# Shaping a nanobody against a helix-turn-helix regulator

The surface covered by this nanobody belonged to a helix-turn-helix transcriptional regulator from Micrococcaceae. It combined a largely hydrophobic stretch of an N-terminal helix with a nearby loop and a helix-and-loop segment later in the chain. All structures were modelled, and every verdict on binding came from a computed assessment of the interface rather than a measurement.

Target sequence: MRLKNRDLLRAMVIVQEDVDTARKTGRPIPASKTPQRALADRAGVTGGFINHLTSGRRKSCEPRTAERISEALQIPLDVLFDSDETHGRSKKVSPKK

Starting nanobody: EVQLVESGGGLVQPGGSLRLSCAASGYFFLVRFIGWYRQAPGKGREFVAAIFRDGVTAYADSVKGRFTISRDNSKNTVYLQMNSLRAEDTAVYYCAANLPGSSRVMYWGQGTQVTVSS

Co-folded model of the target and the binder:
Amino acid sequence: MRLKNRDLLRAMVIVQEDVDTARKTGRPIPASKTPQRALADRAGVTGGFINHLTSGRRKSCEPRTAERISEALQIPLDVLFDSDETHGRSKKVSPKK
Amino acid sequence: EVQLVESGGGLVQPGGSLRLSCAASGYFFLVRFIGWYRQAPGKGREFVAAIFRDGVTAYADSVKGRFTISRDNSKNTVYLQMNSLRAEDTAVYYCAANLPGSSRVMYWGQGTQVTVSS
Repeated sequence: MRLKNRDLLRAMVIVQEDVDTARKTGRPIPASKTPQRALADRAGVTGGFINHLTSGRRKSCEPRTAERISEALQIPLDVLFDSDETHGRSKKVSPKK
Repeated sequence: EVQLVESGGGLVQPGGSLRLSCAASGYFFLVRFIGWYRQAPGKGREFVAAIFRDGVTAYADSVKGRFTISRDNSKNTVYLQMNSLRAEDTAVYYCAANLPGSSRVMYWGQGTQVTVSS
């Protein structure tokens, strides 16, 4: 499944920008954000895998991994991920896996 | 259930401004986050901005610095202030809320058209 809305994912997961901002301003990292290692553990992947998704180096993942990420972040799968089908198809039924 | 009603869309020249409103009814204080997505013709819905229950805001890179999301809890309303509008901002803008319940759902408004044309 392809990652859709990478900026929303980055809003829900602690990224380096958040650490840098917290250091510069003296404010804590927002409690609403999940550490990358915690998300990786819940999704059954490495922390590096999550970092590659948030940075854009990785644009897709296996359907089971996408489901686990969506469950861990408590948002619908189709808000974060699209199927790996080619763009330009006029209509799509929400896939059930 | 949550009902969402968008307003404030319209036609504006490049460089102009618009303010979108999303009035929510029902369980507004229970939402985890509420925000804005947009859909240009022939494209999927793209994340624009969100505000979380704790007040944290997030923006798509394409709108950062130009758009500001805010919330007025006394009116159960979320606003998107859109400045320095460009032709590529032309889309239907949808308000959406994530309600953490028995089934991690998103509630969508009907959309409001924003057209940026010279």

Both chains are numbered sequentially, without an antibody numbering scheme. All mutations were in the nanobody, and each variant was built on, and compared with, the best design so far.

## Variant 1: V56N/A58L

In CDR2, V56 rested against target P30, and A58 against target A11. Predicted binding was weaker, and no reliable pose emerged. Leucine may have been too bulky beside the helix, although the two mutations were not separated.

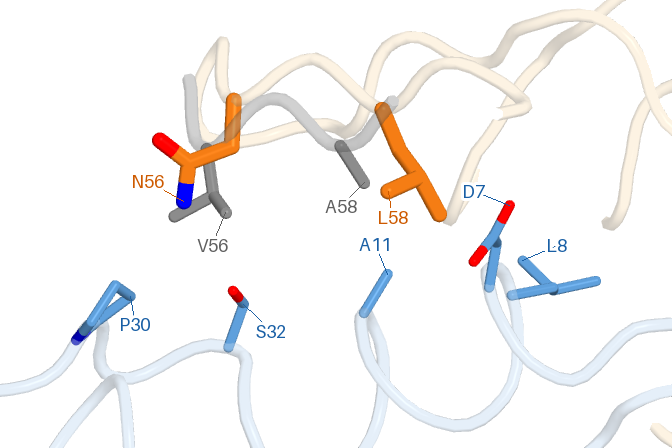
V56N/A58L near target A11 and P30, with old side chains gray, new ones orange and target residues blue. Only one of the repeated predictions is pictured each time, with dashes for its possible hydrogen bonds; the text goes by what most predictions agree on, which may be fewer bonds.

## Variant 2: F52T/D54N

CDR2's F52 lay against target A11 and M12, while D54 hydrogen-bonded to target S32. The modelled interaction got weaker, leaving the binder's placement uncertain. Losing either the aromatic ring or the carboxylate could have been responsible.

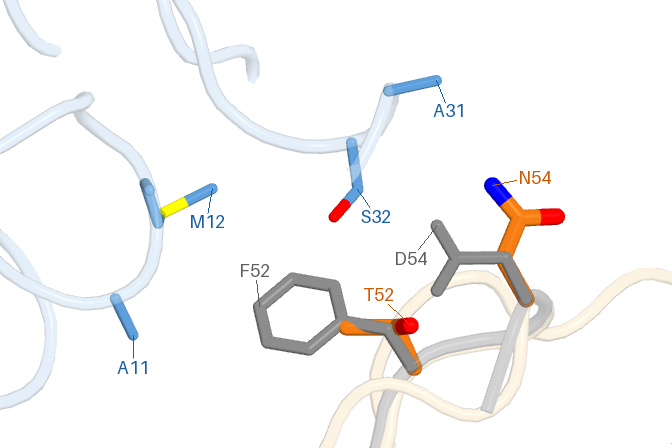
F52T/D54N, overlaid on the earlier pose, near target A11, M12 and S32.

## Variant 3: F33K/D54G

F33 in CDR1 contacted target I75, and D54 bonded to target S32. The modelled interface deteriorated sharply, with no dependable pose. Lysine probably suited the hydrophobic site poorly, and glycine offered no side chain for hydrogen bonding.

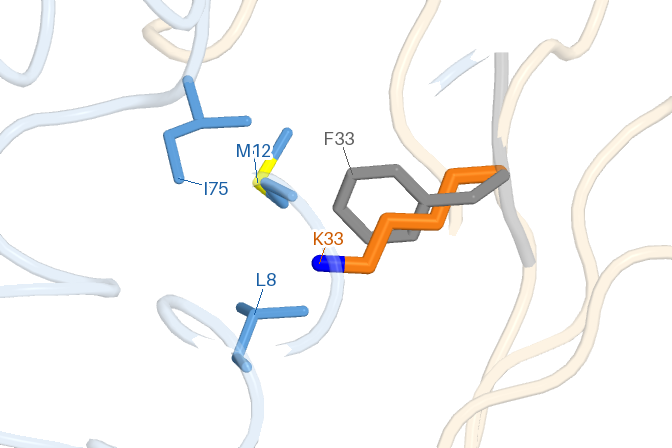
F33K, overlaid on the earlier pose, near target L8, M12 and I75.

## Variant 4: S103G/V105T

In CDR3, S103 had no persistent target contact, and V105 grazed target P76. Predicted binding was stronger, and both mutations were carried forward.

Neither position gained contacts, but neighbouring R104 formed a salt bridge with target E67 and reached P76. V56 met target A11, while framework F47 and D61 lost backbone hydrogen bonds to target N5 and D7. The benefit was probably indirect, perhaps through a change in CDR3's shape.

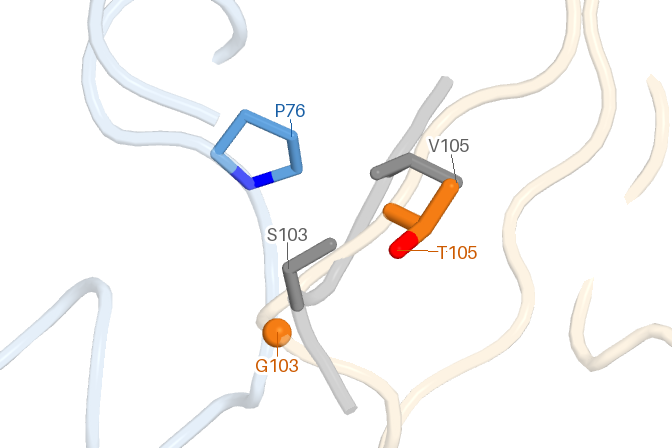
S103G/V105T near target P76.

## Variant 5: R32K/F52R

CDR1's R32 hydrogen-bonded to the backbone of target L73, and F52 covered target L8, A11 and M12. This variant ranked far worse.

The binder shifted: its K32 found no lasting partner, R52 reached target L73 and Q74, and D54 lost its bonds to target S32. Arginine was plausibly a poor substitute for a ring lying on nonpolar side chains.

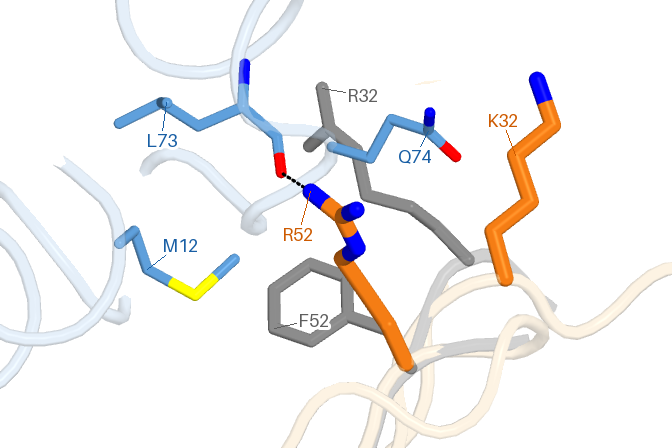
R32K/F52R near target M12, L73 and Q74, with the old binder overlaid on the new pose.

## Variant 6: N98D/P100N

In CDR3, N98 hydrogen-bonded to the backbone of target Q74, a residue that P100 brushed. Predicted binding was much weaker.

D98 only skimmed Q74, N100 made no consistent contact, and R104's salt bridge disappeared. Aspartate lacks asparagine's hydrogen-bond donor, which could explain the lost backbone bond, and removing proline may have loosened the loop.

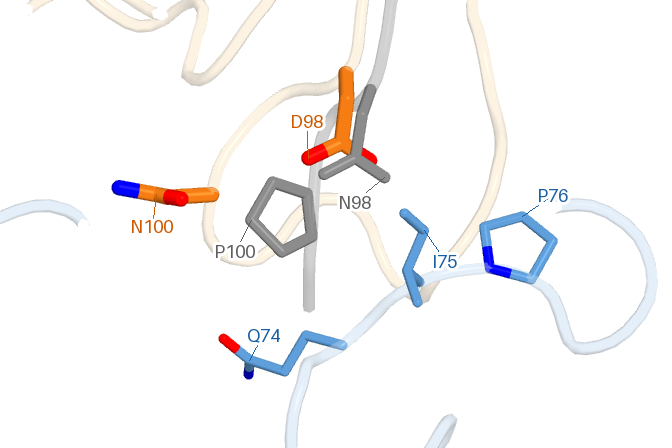
N98D/P100N near target Q74, I75 and P76.

## Variant 7: P100H/R104Y

P100 lightly touched target Q74. R104 paired with target E67 and lay along S70, E71 and Q74 to P76. The mutations were predicted to diminish binding.

Y104 kept much of that packing and bonded to the backbone of target E71, but could not form a salt bridge. H100 had no regular contact. Either substitution might account for the decline.

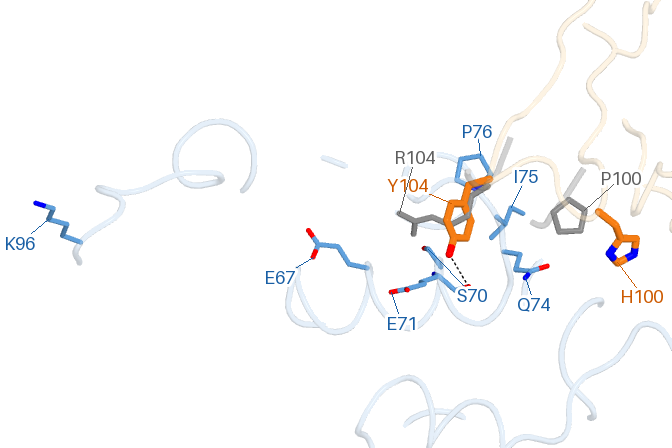
P100H/R104Y near target E67, E71 and Q74.

## Variant 8: V56D/P100R

V56 sat against target A11 and P30, and P100 at the edge of target Q74. The modelled interaction got much weaker.

D56 merely grazed target K33, and R100 had no stable partner. A charge probably fitted poorly beside the nonpolar residues that valine had covered, though the missing proline may also have mattered.

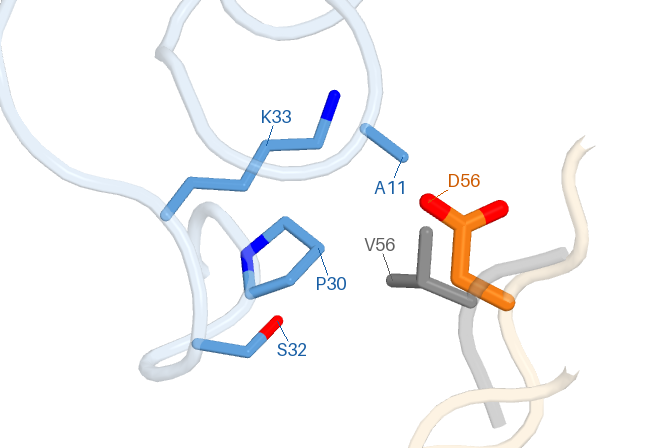
V56D near target A11, P30, S32 and K33.

## Variant 9: P100K/G103A

P100 made glancing contact with target Q74, while G103 had no settled contact. The variant ranked worse.

K100 and A103 both brushed Q74, and V56 reached target K33, but R104 lost its hold on target E67 and P76. Proline and glycine have unusual backbone preferences, so replacing them may have reshaped CDR3.

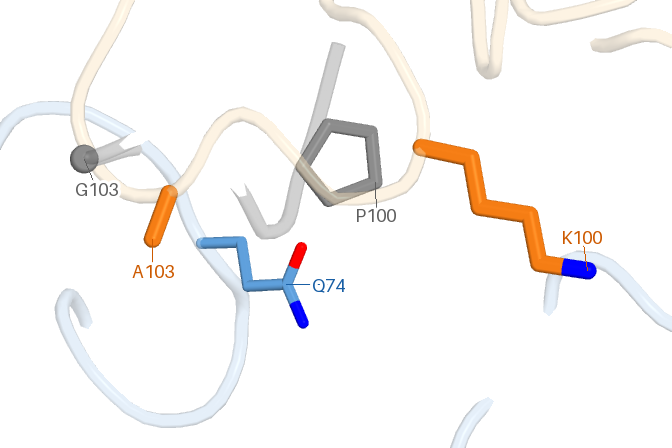
P100K/G103A near target Q74, with the old binder overlaid on the new pose.

## Variant 10: F52Y/R104G

F52 covered target L8, A11 and M12, and R104 stretched from target E67 to P76. The modelled interface deteriorated greatly, and no convincing pose was found. Glycine removed a broadly contacting side chain, while tyrosine's hydroxyl may have been awkward against the hydrophobic helix.

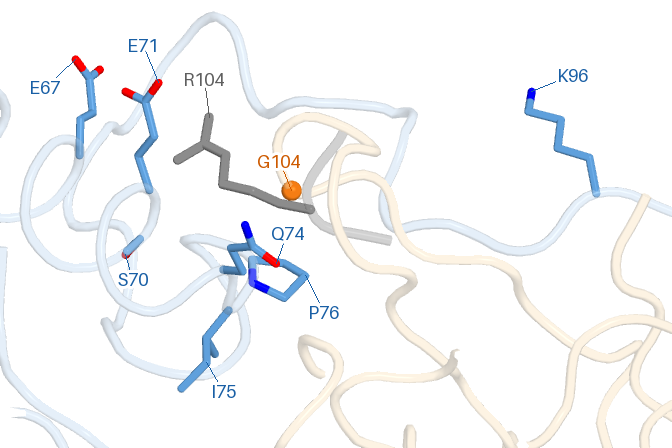
R104G near target E67, E71, Q74 and P76.

## Variant 11: D54S/N98Q

D54 hydrogen-bonded to target S32 and the backbone of A31 and S32, while N98 bonded to the backbone of target Q74. Predicted binding was far weaker, with the pose unresolved. Both replacements were polar but differed in length from the originals, suggesting that reach mattered at one or both sites.

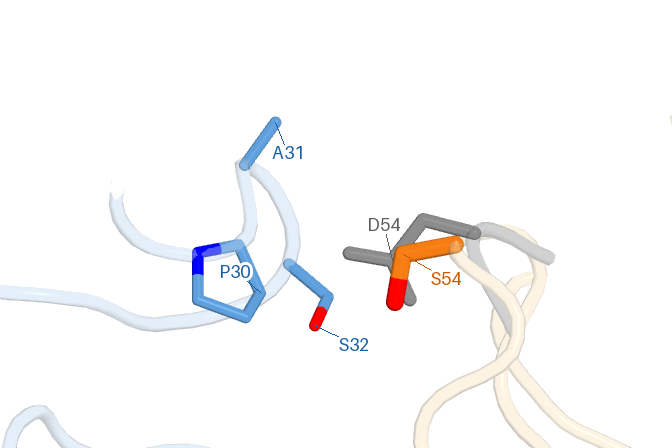
D54S, overlaid on the earlier pose, near target P30, A31 and S32.

## Variant 12: V56N/A58G

V56 contacted target A11 and P30, and A58 now leaned on target D7. The modelled interface improved, and this became the best design so far.

N56 kept the P30 contact and added hydrogen bonds to target S32 and the A11 backbone, linking loop and helix. G58 only grazed A11. F47 and D61 regained their backbone bonds to target N5 and D7, although the binder's K64 and R104 lost salt bridges to target D7 and E67.

V56N had also appeared in variant 1, paired with leucine. The contrast suggested that position 58 needed to stay small, though CDR3 also differed between the two.

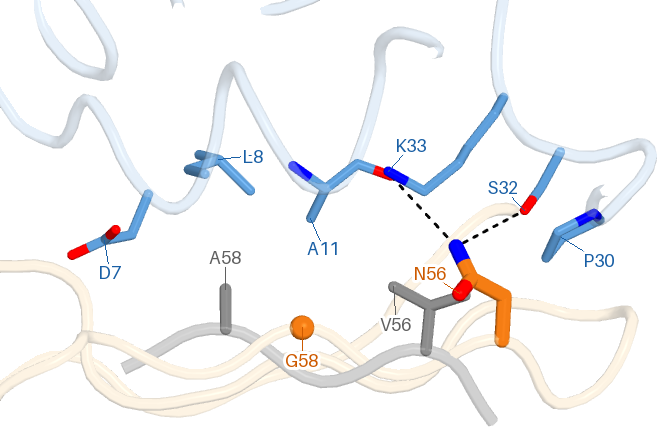
V56N/A58G near target D7, A11, P30 and S32.

## Variant 13: F33W/M106L

F33 nestled against target L8, M12 and I75, and CDR3's M106 against target P76. These mutations were predicted to diminish binding.

L106 retained the P76 contact, but W33 only skimmed target Q74 to P76. The binder shifted, and F47 lost target N5 and D7. The larger ring may not have fitted where phenylalanine had.

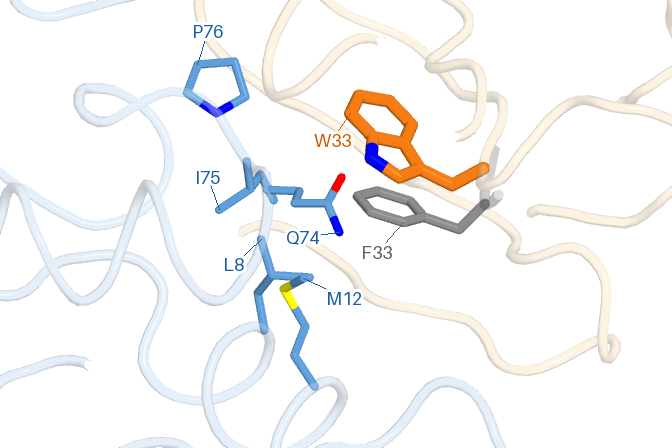
F33W near target L8, M12 and I75.

## Variant 14: F52Y/D54Y

F52 touched target A11, M12 and S32, while D54 bonded to target A31 and S32. The variant ranked far worse and could not be placed reliably. A bulky ring at position 54 was unlikely to reproduce aspartate's compact bonding, and the hydroxyl at 52 may have added to the cost.

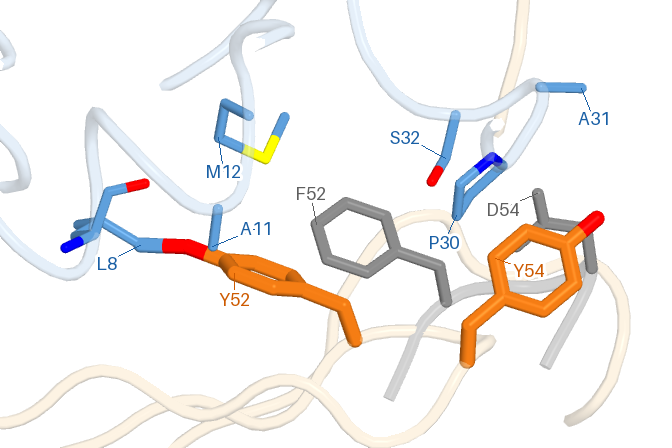
F52Y/D54Y near target A11, M12, A31 and S32.

## Variant 15: D54S/Y59H

D54 held target A31 and S32, whereas CDR2's Y59 only brushed target D7. The modelled interaction got much weaker, and the pose was uncertain. Since Y59 made so little contact and variant 11 shared D54S, the lost aspartate was the likelier cause.

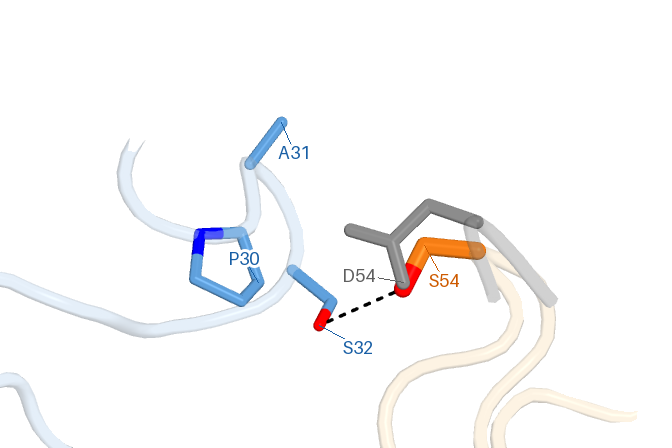
D54S near target P30, A31 and S32.

## Variant 16: N56S/T105S

N56 bonded to target S32 and the A11 backbone while resting on P30. T105 skimmed target Q74 to P76. Predicted binding was weaker.

S56 kept P30 and S32 but lost the bond to A11, and S105 grazed only P76. Serine was probably too short to span loop and helix.

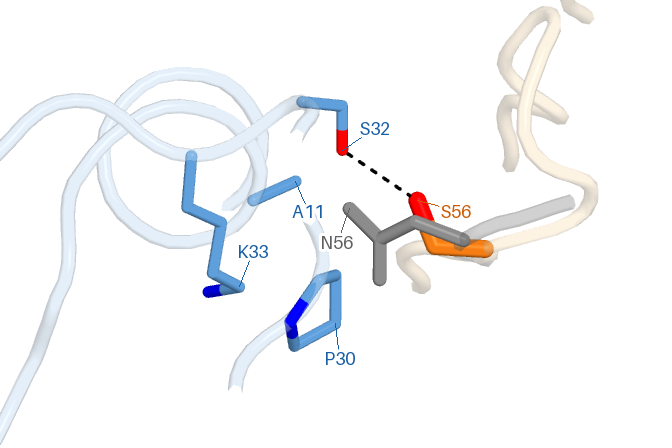
N56S near target A11, P30 and S32.

## Variant 17: F33K/P100L

F33 contacted target L8, M12 and I75, and P100 now sat against target Q74. The modelled interface deteriorated severely, yielding no trustworthy pose. As in variant 3, lysine among hydrophobic residues was a likely cause, though again not the only change.

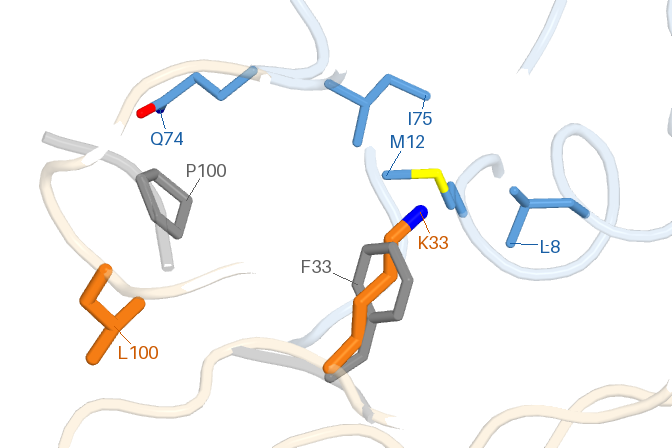
F33K/P100L, overlaid on the earlier pose, near target L8, M12, I75 and Q74.

## Variant 18: D54K/Y59L

D54 bonded to target A31 and S32, and Y59 lay at the fringe of target D7. The pair was predicted to diminish binding greatly, and no clear pose resulted. Lysine's side chain cannot accept hydrogen bonds, so it probably could not replace aspartate against the loop backbone.

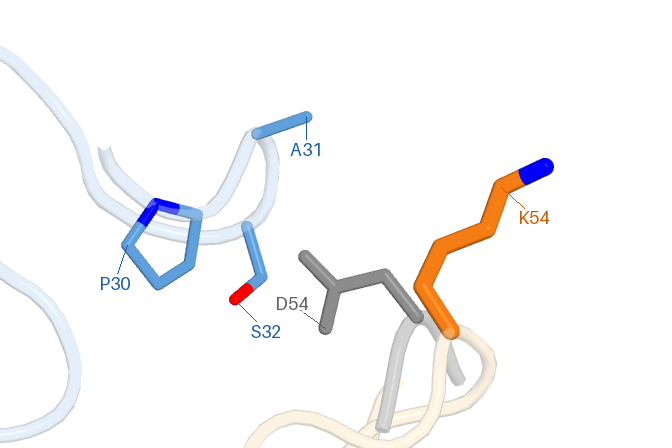
D54K, overlaid on the earlier pose, near target P30, A31 and S32.

## Variant 19: G58L/P100V

G58 lightly touched target A11, and P100 rested on target Q74. This variant ranked far worse.

L58 pressed against target D7, L8 and A11, but the binder shifted, D54 lost its bond to target A31, and V100 had no lasting contact. R104 regained its salt bridge with target E67. Leucine may have gained its contacts by displacing CDR2, although losing proline could also have contributed.

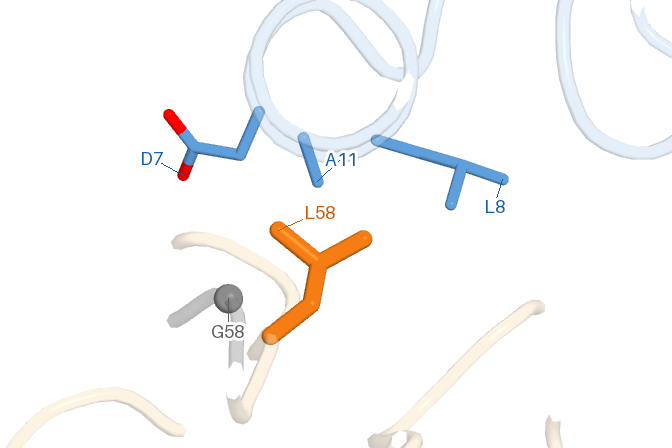
G58L near target D7, L8 and A11.

## The resulting design

The best design overall was variant 12, carrying V56N/A58G/S103G/V105T. It ranked far better than the start, and its predicted interface was moderately confident.

Final nanobody: EVQLVESGGGLVQPGGSLRLSCAASGYFFLVRFIGWYRQAPGKGREFVAAIFRDGNTGYADSVKGRFTISRDNSKNTVYLQMNSLRAEDTAVYYCAANLPGSGRTMYWGQGTQVTVSS

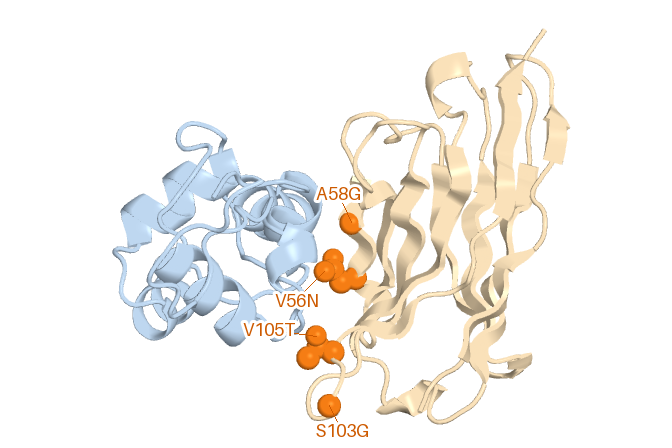
The final complex, with the target pale blue, the binder pale orange and side chains differing from the start as orange spheres.

## What the target wants

Because mutations came in pairs, preferences at single positions remain inferences. The predictions favored phenylalanine at binder positions 33 and 52, covering target L8, A11, M12 and I75. Framework Y37 and F47, never varied, extended this cover around target L8 and V79.

At the target's P30 to S32 loop, they favored precise hydrogen bonding: aspartate at 54 and asparagine at 56, accompanied by glycine at 58. Around target L73 to P76, the preferred design used R32 and N98 for backbone bonds, P100 and M106 for packing, and G103 with T105 in the loop. R104's salt bridge did not consistently track predicted binding.

The predictions argued against charges or larger rings on the hydrophobic patch, bulk at 58, and replacing D54 or P100, since every variant altering either ranked worse.